# Side-chain swaps in a minibinder against a Fis family regulator

The site on this Fis family transcriptional regulator from Burkholderiaceae posed a mixed chemical problem: nonpolar side chains lay along a helix among acidic and basic ones, with a polar loop at one end. A binder had to cover the greasy surface while accommodating the charges around it.

Target sequence: MLLPLPTDYARDESLRCHMALVGCGTREGGRDALNEMTRVTYLSFFLWQAGYGHADAATFSDAEAVLDAAVIRALDTHVWRLDEKEAAVIETILRIHDALLDVVPTHVYVAAQSRLATLLDRTQTISPIRREANTL

Starting minibinder, 78 residues: SLSRQDQSGLNFFKEFVDQNKDNEEYDEVVKKAIKAFYKIVLHKIDPSEEEEKKIVKAVSEAYPDHKEYAKKMWEELK

Backbone model:
């Protein structure tokens, strides 16, 4: 069996993500907190695609739609906020992520982080979540 | 005193809350952060009765205006 994630790392990542979601519930939470939710959504999706965790593909597409709508709204209003209903959608992602952190081997996690870095570094990107939804 | 893991989590939690001290919704941030922190602690650790007292005391001392919420929320989630 390959090495699991260190327990301290998994706890710290979980705490960081859940606190960022708390920040998204306020007017002053900011773009960085919303960007954290986008990162964890795609990371969790990549880990799920790798065969780990238990989720419906719709959970990821719903989260992406919430985040896209929040960004569009924020560009117009300058308020980087998720309402309570939207935050509940993203909290489902954080629970999936928590479960993934408990089971995923370190090398799988590192590969998913590398895939995320590549996704975020592109100037034009086809959503991997929407691509997956189109083939299901 | 708290274990090294619990102290690290507590320090991160306090830093997050303190970064929001000028937020118009600060009281709501504190409450939501306490709840989220407690859920993570209970999920990851299943603390002893002694550890429970130390965690609730530490949160209550850090945010005395929310002391009663901190005590109540722990009992709701436990």

All structures and outcomes here were computed with a structure prediction model, not measured, and real binding may differ.

In the starting model, the binder's first two helices lay against target Leu15, His18, Met19 and Val22, and the loop between them met target Thr26 and Glu28. Each round applied one or more swaps to the best binder so far, called the reference, and was judged against it.

Round 1. N23S was predicted to diminish binding. In the binder's loop, Asn23 had hydrogen-bonded to target Thr26 and rested against Glu28, whereas serine bonded to Glu28 alone. Binder Gln5 also lost its hydrogen bond to target Asp8. The shorter side chain may have anchored the loop less well, and the swap was dropped.

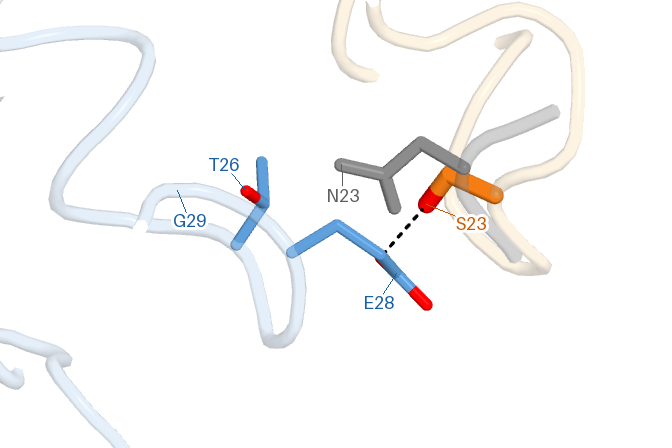
N23S, with the old side chain in gray, the new one in orange, and target Thr26, Glu28 and Gly29 in blue. The close-ups each come from a single predicted structure, whose polar contacts are dashed; only those that persist from model to model count as bonds in the text.

Round 2. F16V sharply diminished predicted binding. Phe16, in the binder's first helix, had covered target Met19 and Val22, and with valine the model could not place the binder reliably. A short, branched side chain probably could not span this nonpolar patch as the ring had. Phenylalanine stayed.

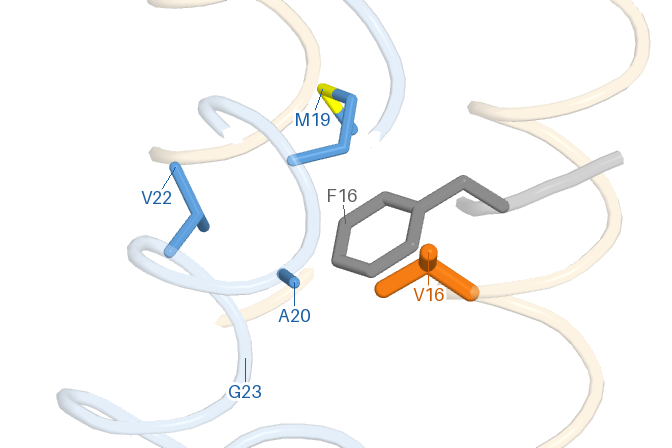
F16V beside target Met19, Ala20, Val22 and Gly23.

Round 3. K32G was predicted to boost binding greatly and became the reference. Lys32, in the binder's second helix, had leaned on target Val22. Glycine only grazed that residue, but binder Ala36 now reached target Met19. Removing a long, charged side chain plausibly let the helix settle closer to the nonpolar surface.

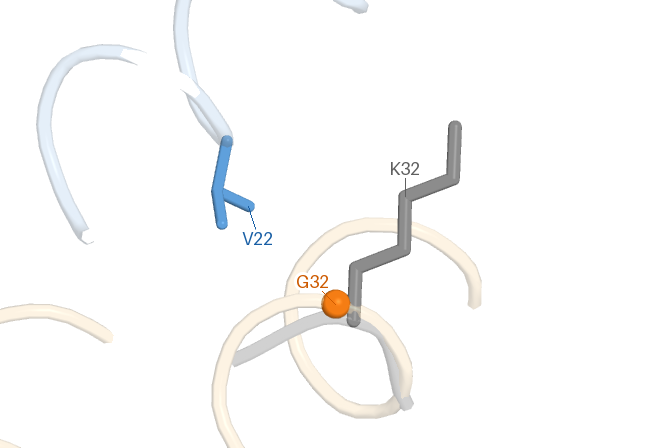
K32G beside target Val22.

Round 4. With A36Y, expected binding was greatly diminished. Binder Ala36 had fitted against target Met19 from the second helix, and the tyrosine variant had no dependable bound arrangement. A space suited to a methyl group probably could not hold a phenol ring, so alanine was retained.

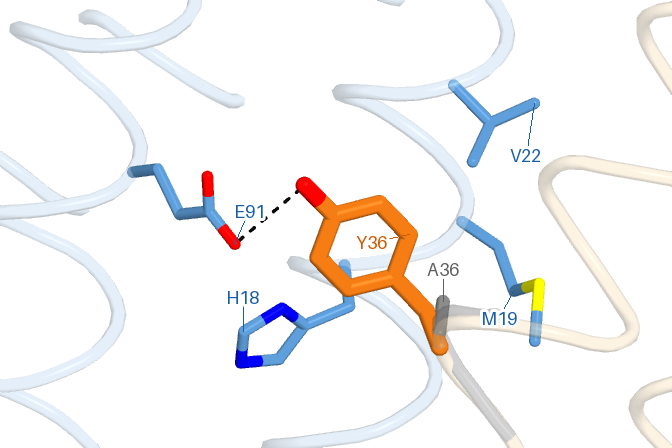
A36Y among target His18, Met19, Val22 and Glu91.

Round 5. D22N left predicted binding essentially unchanged. This binder loop position made only glancing contact with target Glu28 as either aspartate or asparagine, so its charge appeared to matter little. The swap was not carried forward.

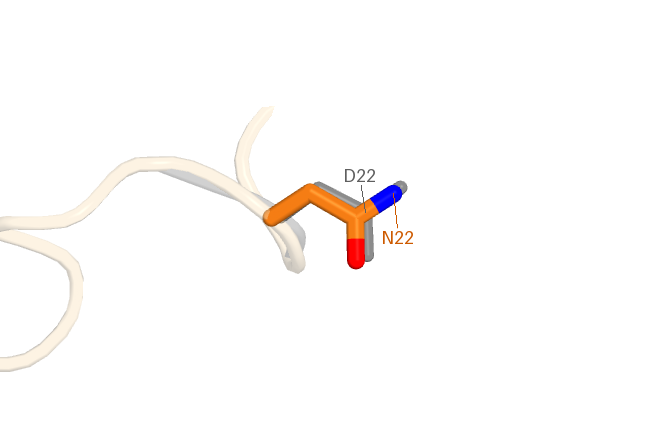
D22N, with no target residue near enough to be drawn.

Round 6. N23L was predicted to diminish binding severely and was discarded. Leucine is close to asparagine in size but lacks the amide through which binder Asn23 had bonded to target Thr26. No reliable complex emerged, consistent with a need for polarity at this point in the loop.

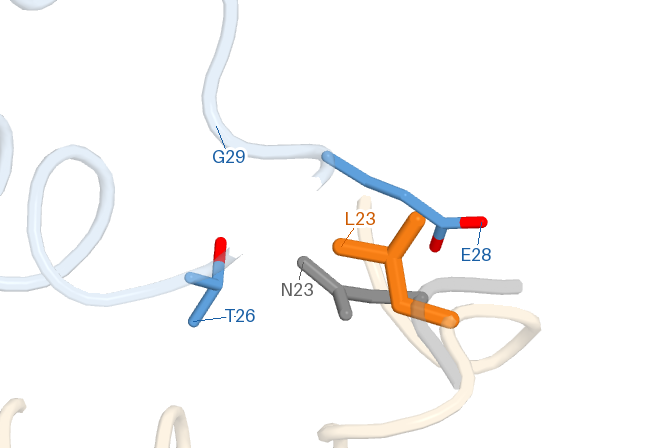
N23L laid onto the earlier design's pose, near target Thr26, Glu28 and Gly29.

Round 7. N23T greatly diminished modelled binding, and binder Asn23 stayed, along with its hydrogen bond to target Thr26. The variant could not be positioned with confidence, although threonine can also form hydrogen bonds. Polarity alone thus seemed insufficient, and branching next to the backbone may have disfavored the loop's shape.

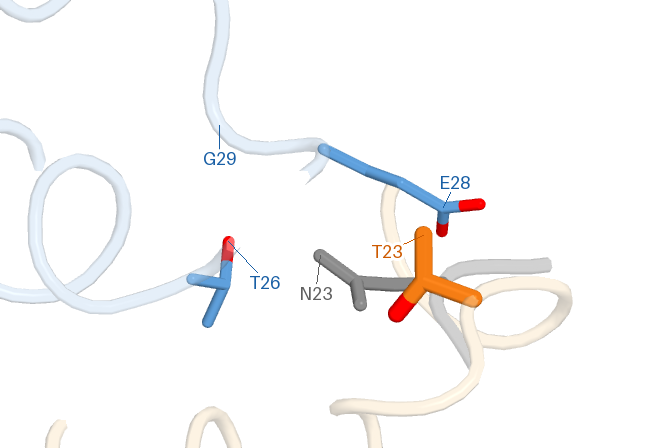
N23T laid onto the earlier design's pose, near target Thr26, Glu28 and Gly29.

Round 8. For K44F, the model predicted a large boost in binding. Lys44, in the binder's second helix, had formed a salt bridge with target Asp102, whereas phenylalanine nestled against target Ala10, Arg11, Ser14 and Asp98. Binder Ile40 also gained contact with target Ser14, and binder His43 with target Asp102. Burying a broad ring was probably worth more than an exposed ion pair. This variant became the reference.

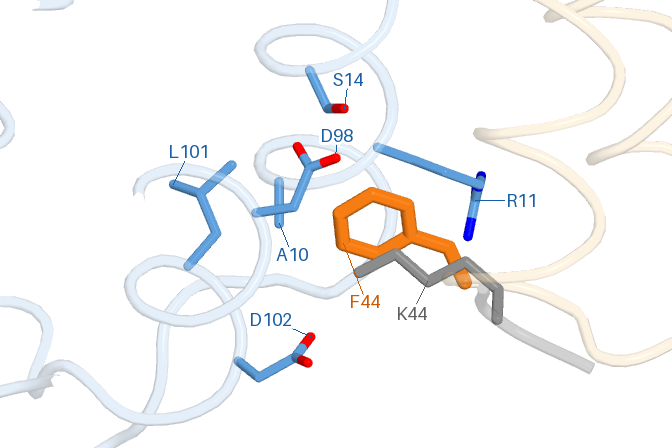
K44F among target Ala10, Arg11, Ser14, Asp98, Leu101 and Asp102.

Round 9. F16Y was predicted to diminish binding and was set aside. The binder's tyrosine kept contact with target Met19 and hydrogen-bonded to the backbone of Met19 and Gly23, but lost phenylalanine's contact with target Val22. The new bonds apparently did not repay the lost packing and the cost of stripping water from a hydroxyl.

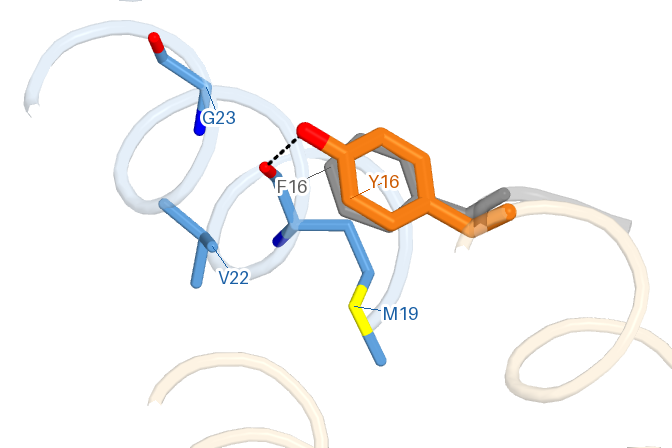
F16Y beside target Met19, Val22 and Gly23.

Round 10. N23F/A33N/I40H/F44Q greatly diminished predicted binding, and none of the swaps was kept. The set removed the binder amide that bonded to target Thr26. It also put polar groups where binder Ala33 had met target Met19, Ile40 had met target Leu15 and His18, and Phe44 had met target Ala10 and Arg11. The model gave no trustworthy placement, and the loss could not be assigned to one swap.

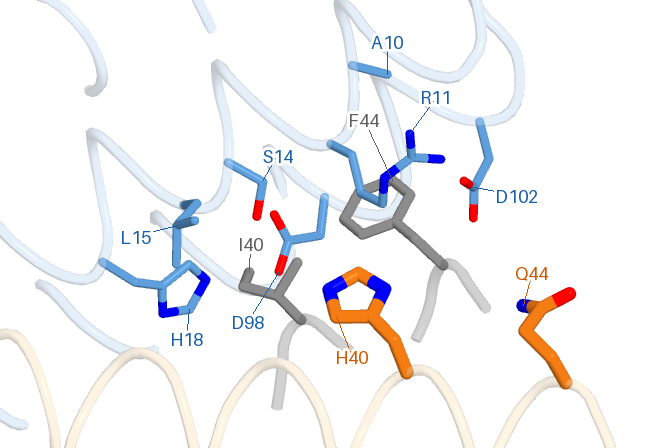
F44Q and I40H laid onto the earlier design's pose, near target Ala10, Arg11, Ser14, Leu15 and His18.

Round 11. Q5E made no appreciable difference to expected binding. Both glutamine and glutamate, in the binder's first helix, lay against target Arg11. The added negative charge formed no salt bridge with it, and the reference stood.

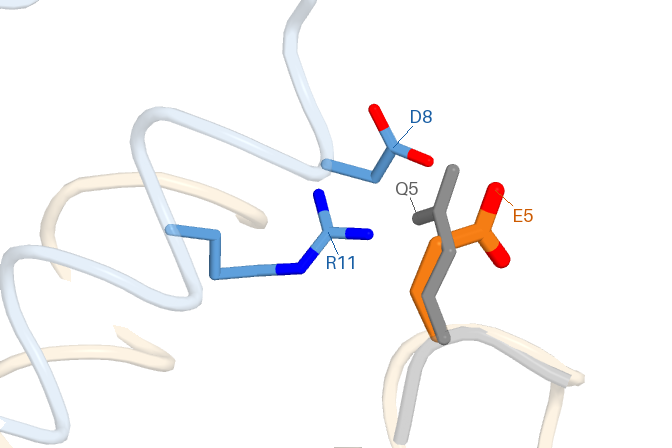
Q5E beside target Asp8 and Arg11.

Round 12. F12E was predicted to diminish binding. Phe12, in the binder's first helix, had covered target Leu15, Arg16 and Met19. Glutamate still reached Leu15 and Met19 but brought a negative charge near target Asp12, and binder Phe13, Ala33 and Ala36 all lost contact with target Met19. Repulsion and a loosened nonpolar core probably both contributed. Phenylalanine was retained.

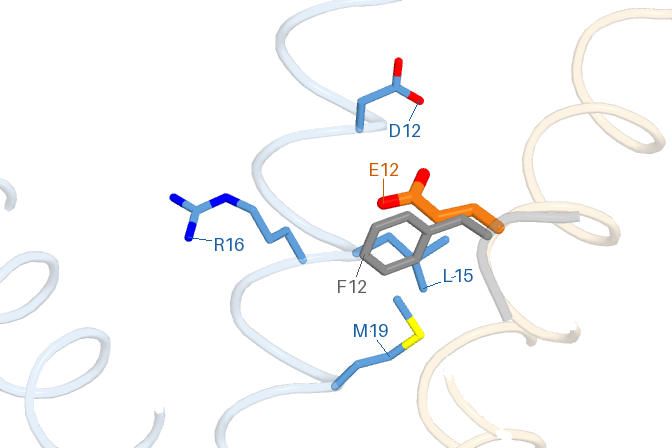
F12E among target Asp12, Leu15, Arg16 and Met19.

Round 13. With N23S/E24P/F44W/I45G, predicted binding held about level, and the reference stayed. Binder Ser23 bonded to target Glu28 instead of Thr26, while Pro24 gave up both a backbone hydrogen bond and a like-charge approach to Glu28. Binder Trp44 occupied much the same site as phenylalanine, trading target Asp98 for Leu101, and position 45 remained marginal. Salt bridges appeared from binder Asp6 and Glu25 to target Arg11 and Arg81, respectively. Gains and losses may have cancelled.

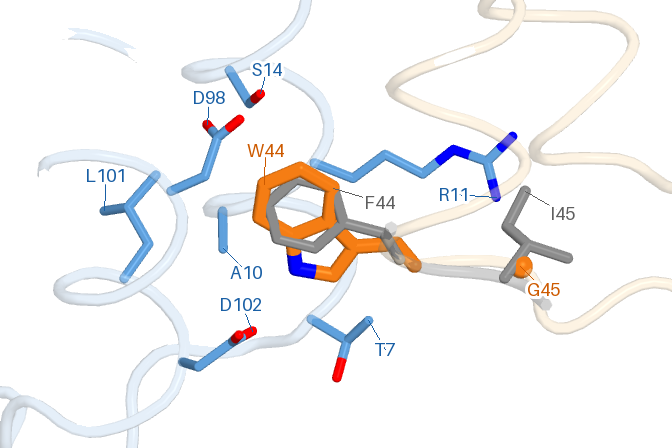
F44W and I45G near target Ala10, Arg11, Ser14, Asp98 and Leu101.

Round 14. F44Y was predicted to be roughly neutral for binding and was not adopted. Binder Tyr44 touched target Thr7 and Arg11, leaving the ring's former contacts with Ala10, Ser14 and Asp98, while binder Asp6 gained a salt bridge to target Arg11. This end of the site seemed able to accept an aromatic ring in more than one way.

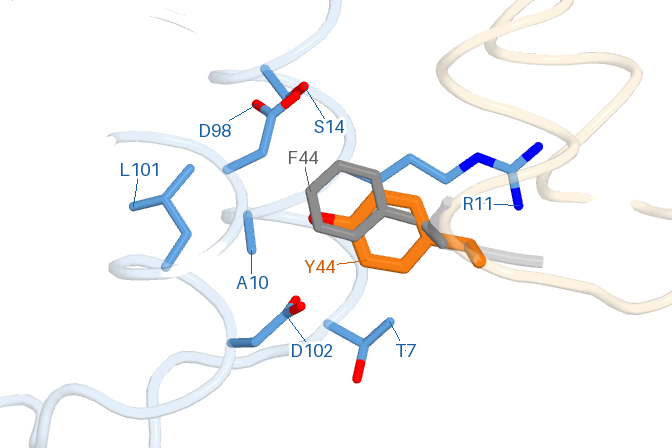
F44Y near target Thr7, Ala10, Arg11, Ser14 and Asp98.

Round 15. A33Y strongly diminished computed binding. Ala33, in the binder's second helix, had sat against target Met19, and with tyrosine the binder's placement became uncertain. As at binder position 36, a bulky ring probably held the helices apart. Alanine stayed.

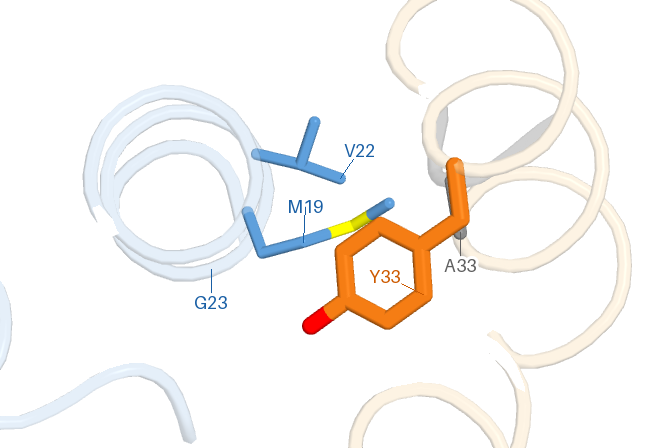
A33Y beside target Met19, Val22 and Gly23.

Round 16. G32Y was predicted to diminish binding greatly and was rejected. Tyrosine made fuller contact with target Val22 than glycine had, and binder Glu25 gained a salt bridge to target Arg81. However, binder Ala36 lost target His18 and Met19, and binder Glu24 lost its backbone hydrogen bond to target Glu28. Bulk here appeared to prop the second helix away from the target.

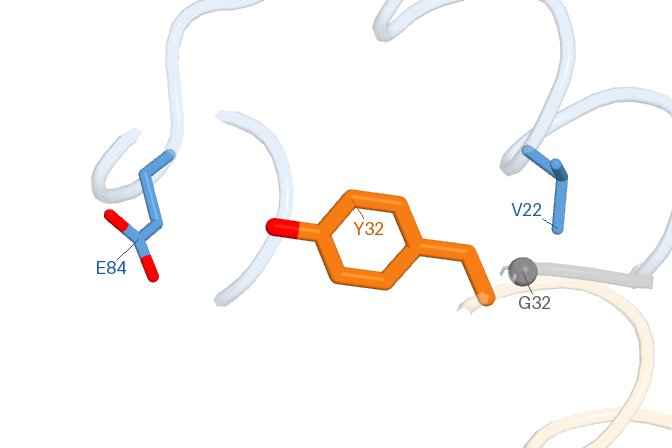
G32Y beside target Val22 and Glu84.

Round 17. F13M/N20F/N23S/I40V was predicted to boost binding, and the whole set entered the reference. In the binder's first helix, Asn20 had made no steady contact, whereas Phe20 lay across target Thr26, Glu28 and Gly29. Binder Met13 still met target Met19, Ser23 switched its hydrogen bond from target Thr26 to Glu28, and Val40 kept target Ser14, Leu15 and His18 but lost Arg11. Binder Gln5 gained hydrogen bonds to target Asp8 and Asp12, while binder Glu24 lost its backbone bond and like-charge approach to target Glu28. The new ring was a plausible contributor but was never tested alone.

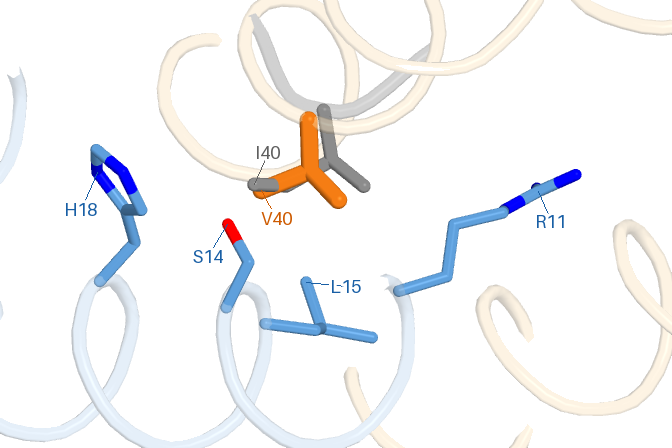
I40V among target Arg11, Ser14, Leu15 and His18.

Round 18. After G32P, expected binding was about the same, and glycine was kept. Proline rested more fully on target Val22, binder Glu24 gained a salt bridge to target Arg27, and binder Glu25 bonded to the backbone of target Glu28. Proline's compact ring apparently fitted where the longer lysine and tyrosine had interfered.

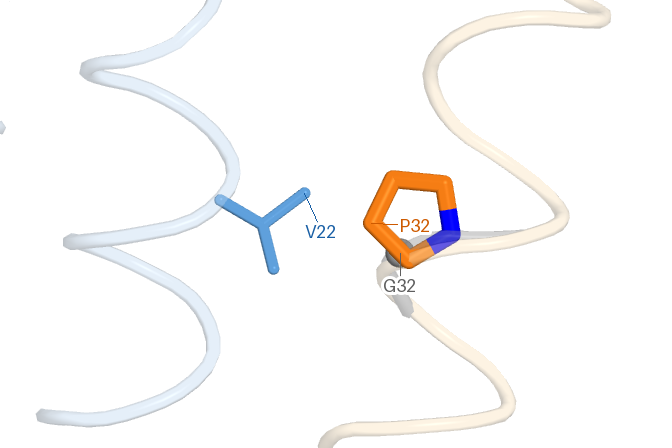
G32P beside target Val22.

Round 19. M13F had little effect on predicted binding, so methionine remained. Either nonpolar binder side chain lay against target Met19. This reversal suggested that the gain in round 17 had come from one or more of the other swaps.

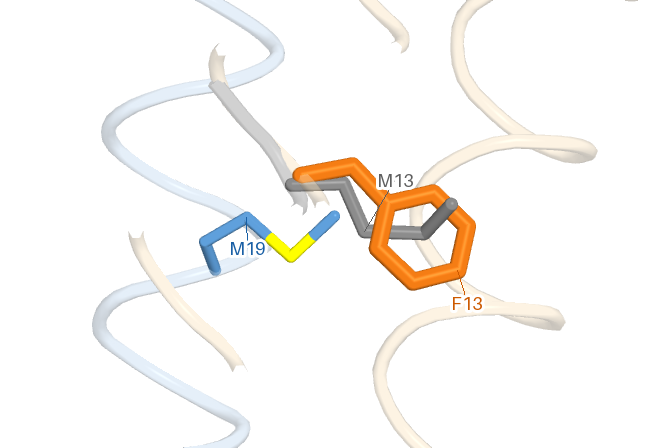
M13F beside target Met19.

The best design overall was the round 17 variant, which differed from the start by F13M/N20F/N23S/K32G/I40V/K44F. It was predicted to bind far better than the starting design, and its interface was modelled with confidence.

Final sequence: SLSRQDQSGLNFMKEFVDQFKDSEEYDEVVKGAIKAFYKVVLHFIDPSEEEEKKIVKAVSEAYPDHKEYAKKMWEELK

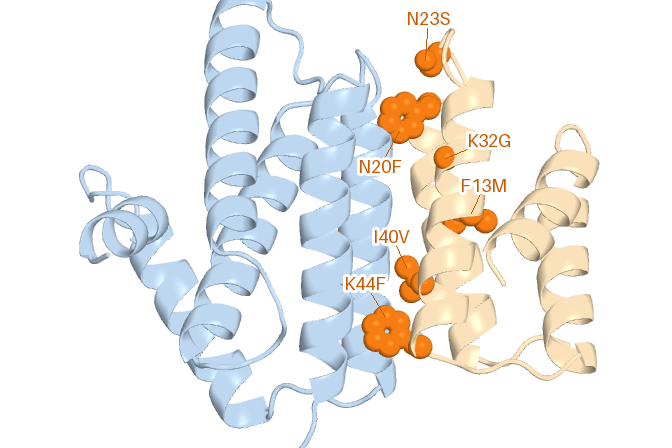
The whole final complex, with the target in pale blue, the binder in pale orange and side chains that differ from the start as orange spheres.

The predictions favored a close nonpolar fit around target Leu15, Met19 and Val22. The binder's first helix supplied large side chains: phenylalanine at 12 and 16, and methionine or phenylalanine at 13. Its second helix needed compact ones, with glycine or proline at 32 and alanine at 33 and 36, followed by valine or isoleucine at 40. At binder position 44, an aromatic ring near target Arg11 was preferred to a salt-bridging lysine.

Facing the target's loop, the best design paired binder Phe20 with Ser23, although asparagine outranked serine when position 23 alone was varied. Binder Gln5, Asp6, Glu25, Lys39 and His43 supplied polar contacts around the rim. The predictions argued against bulk at binder positions 32, 33 and 36, an acid at 12, a shortened or hydroxyl-bearing side chain at 16, and leucine or threonine at 23.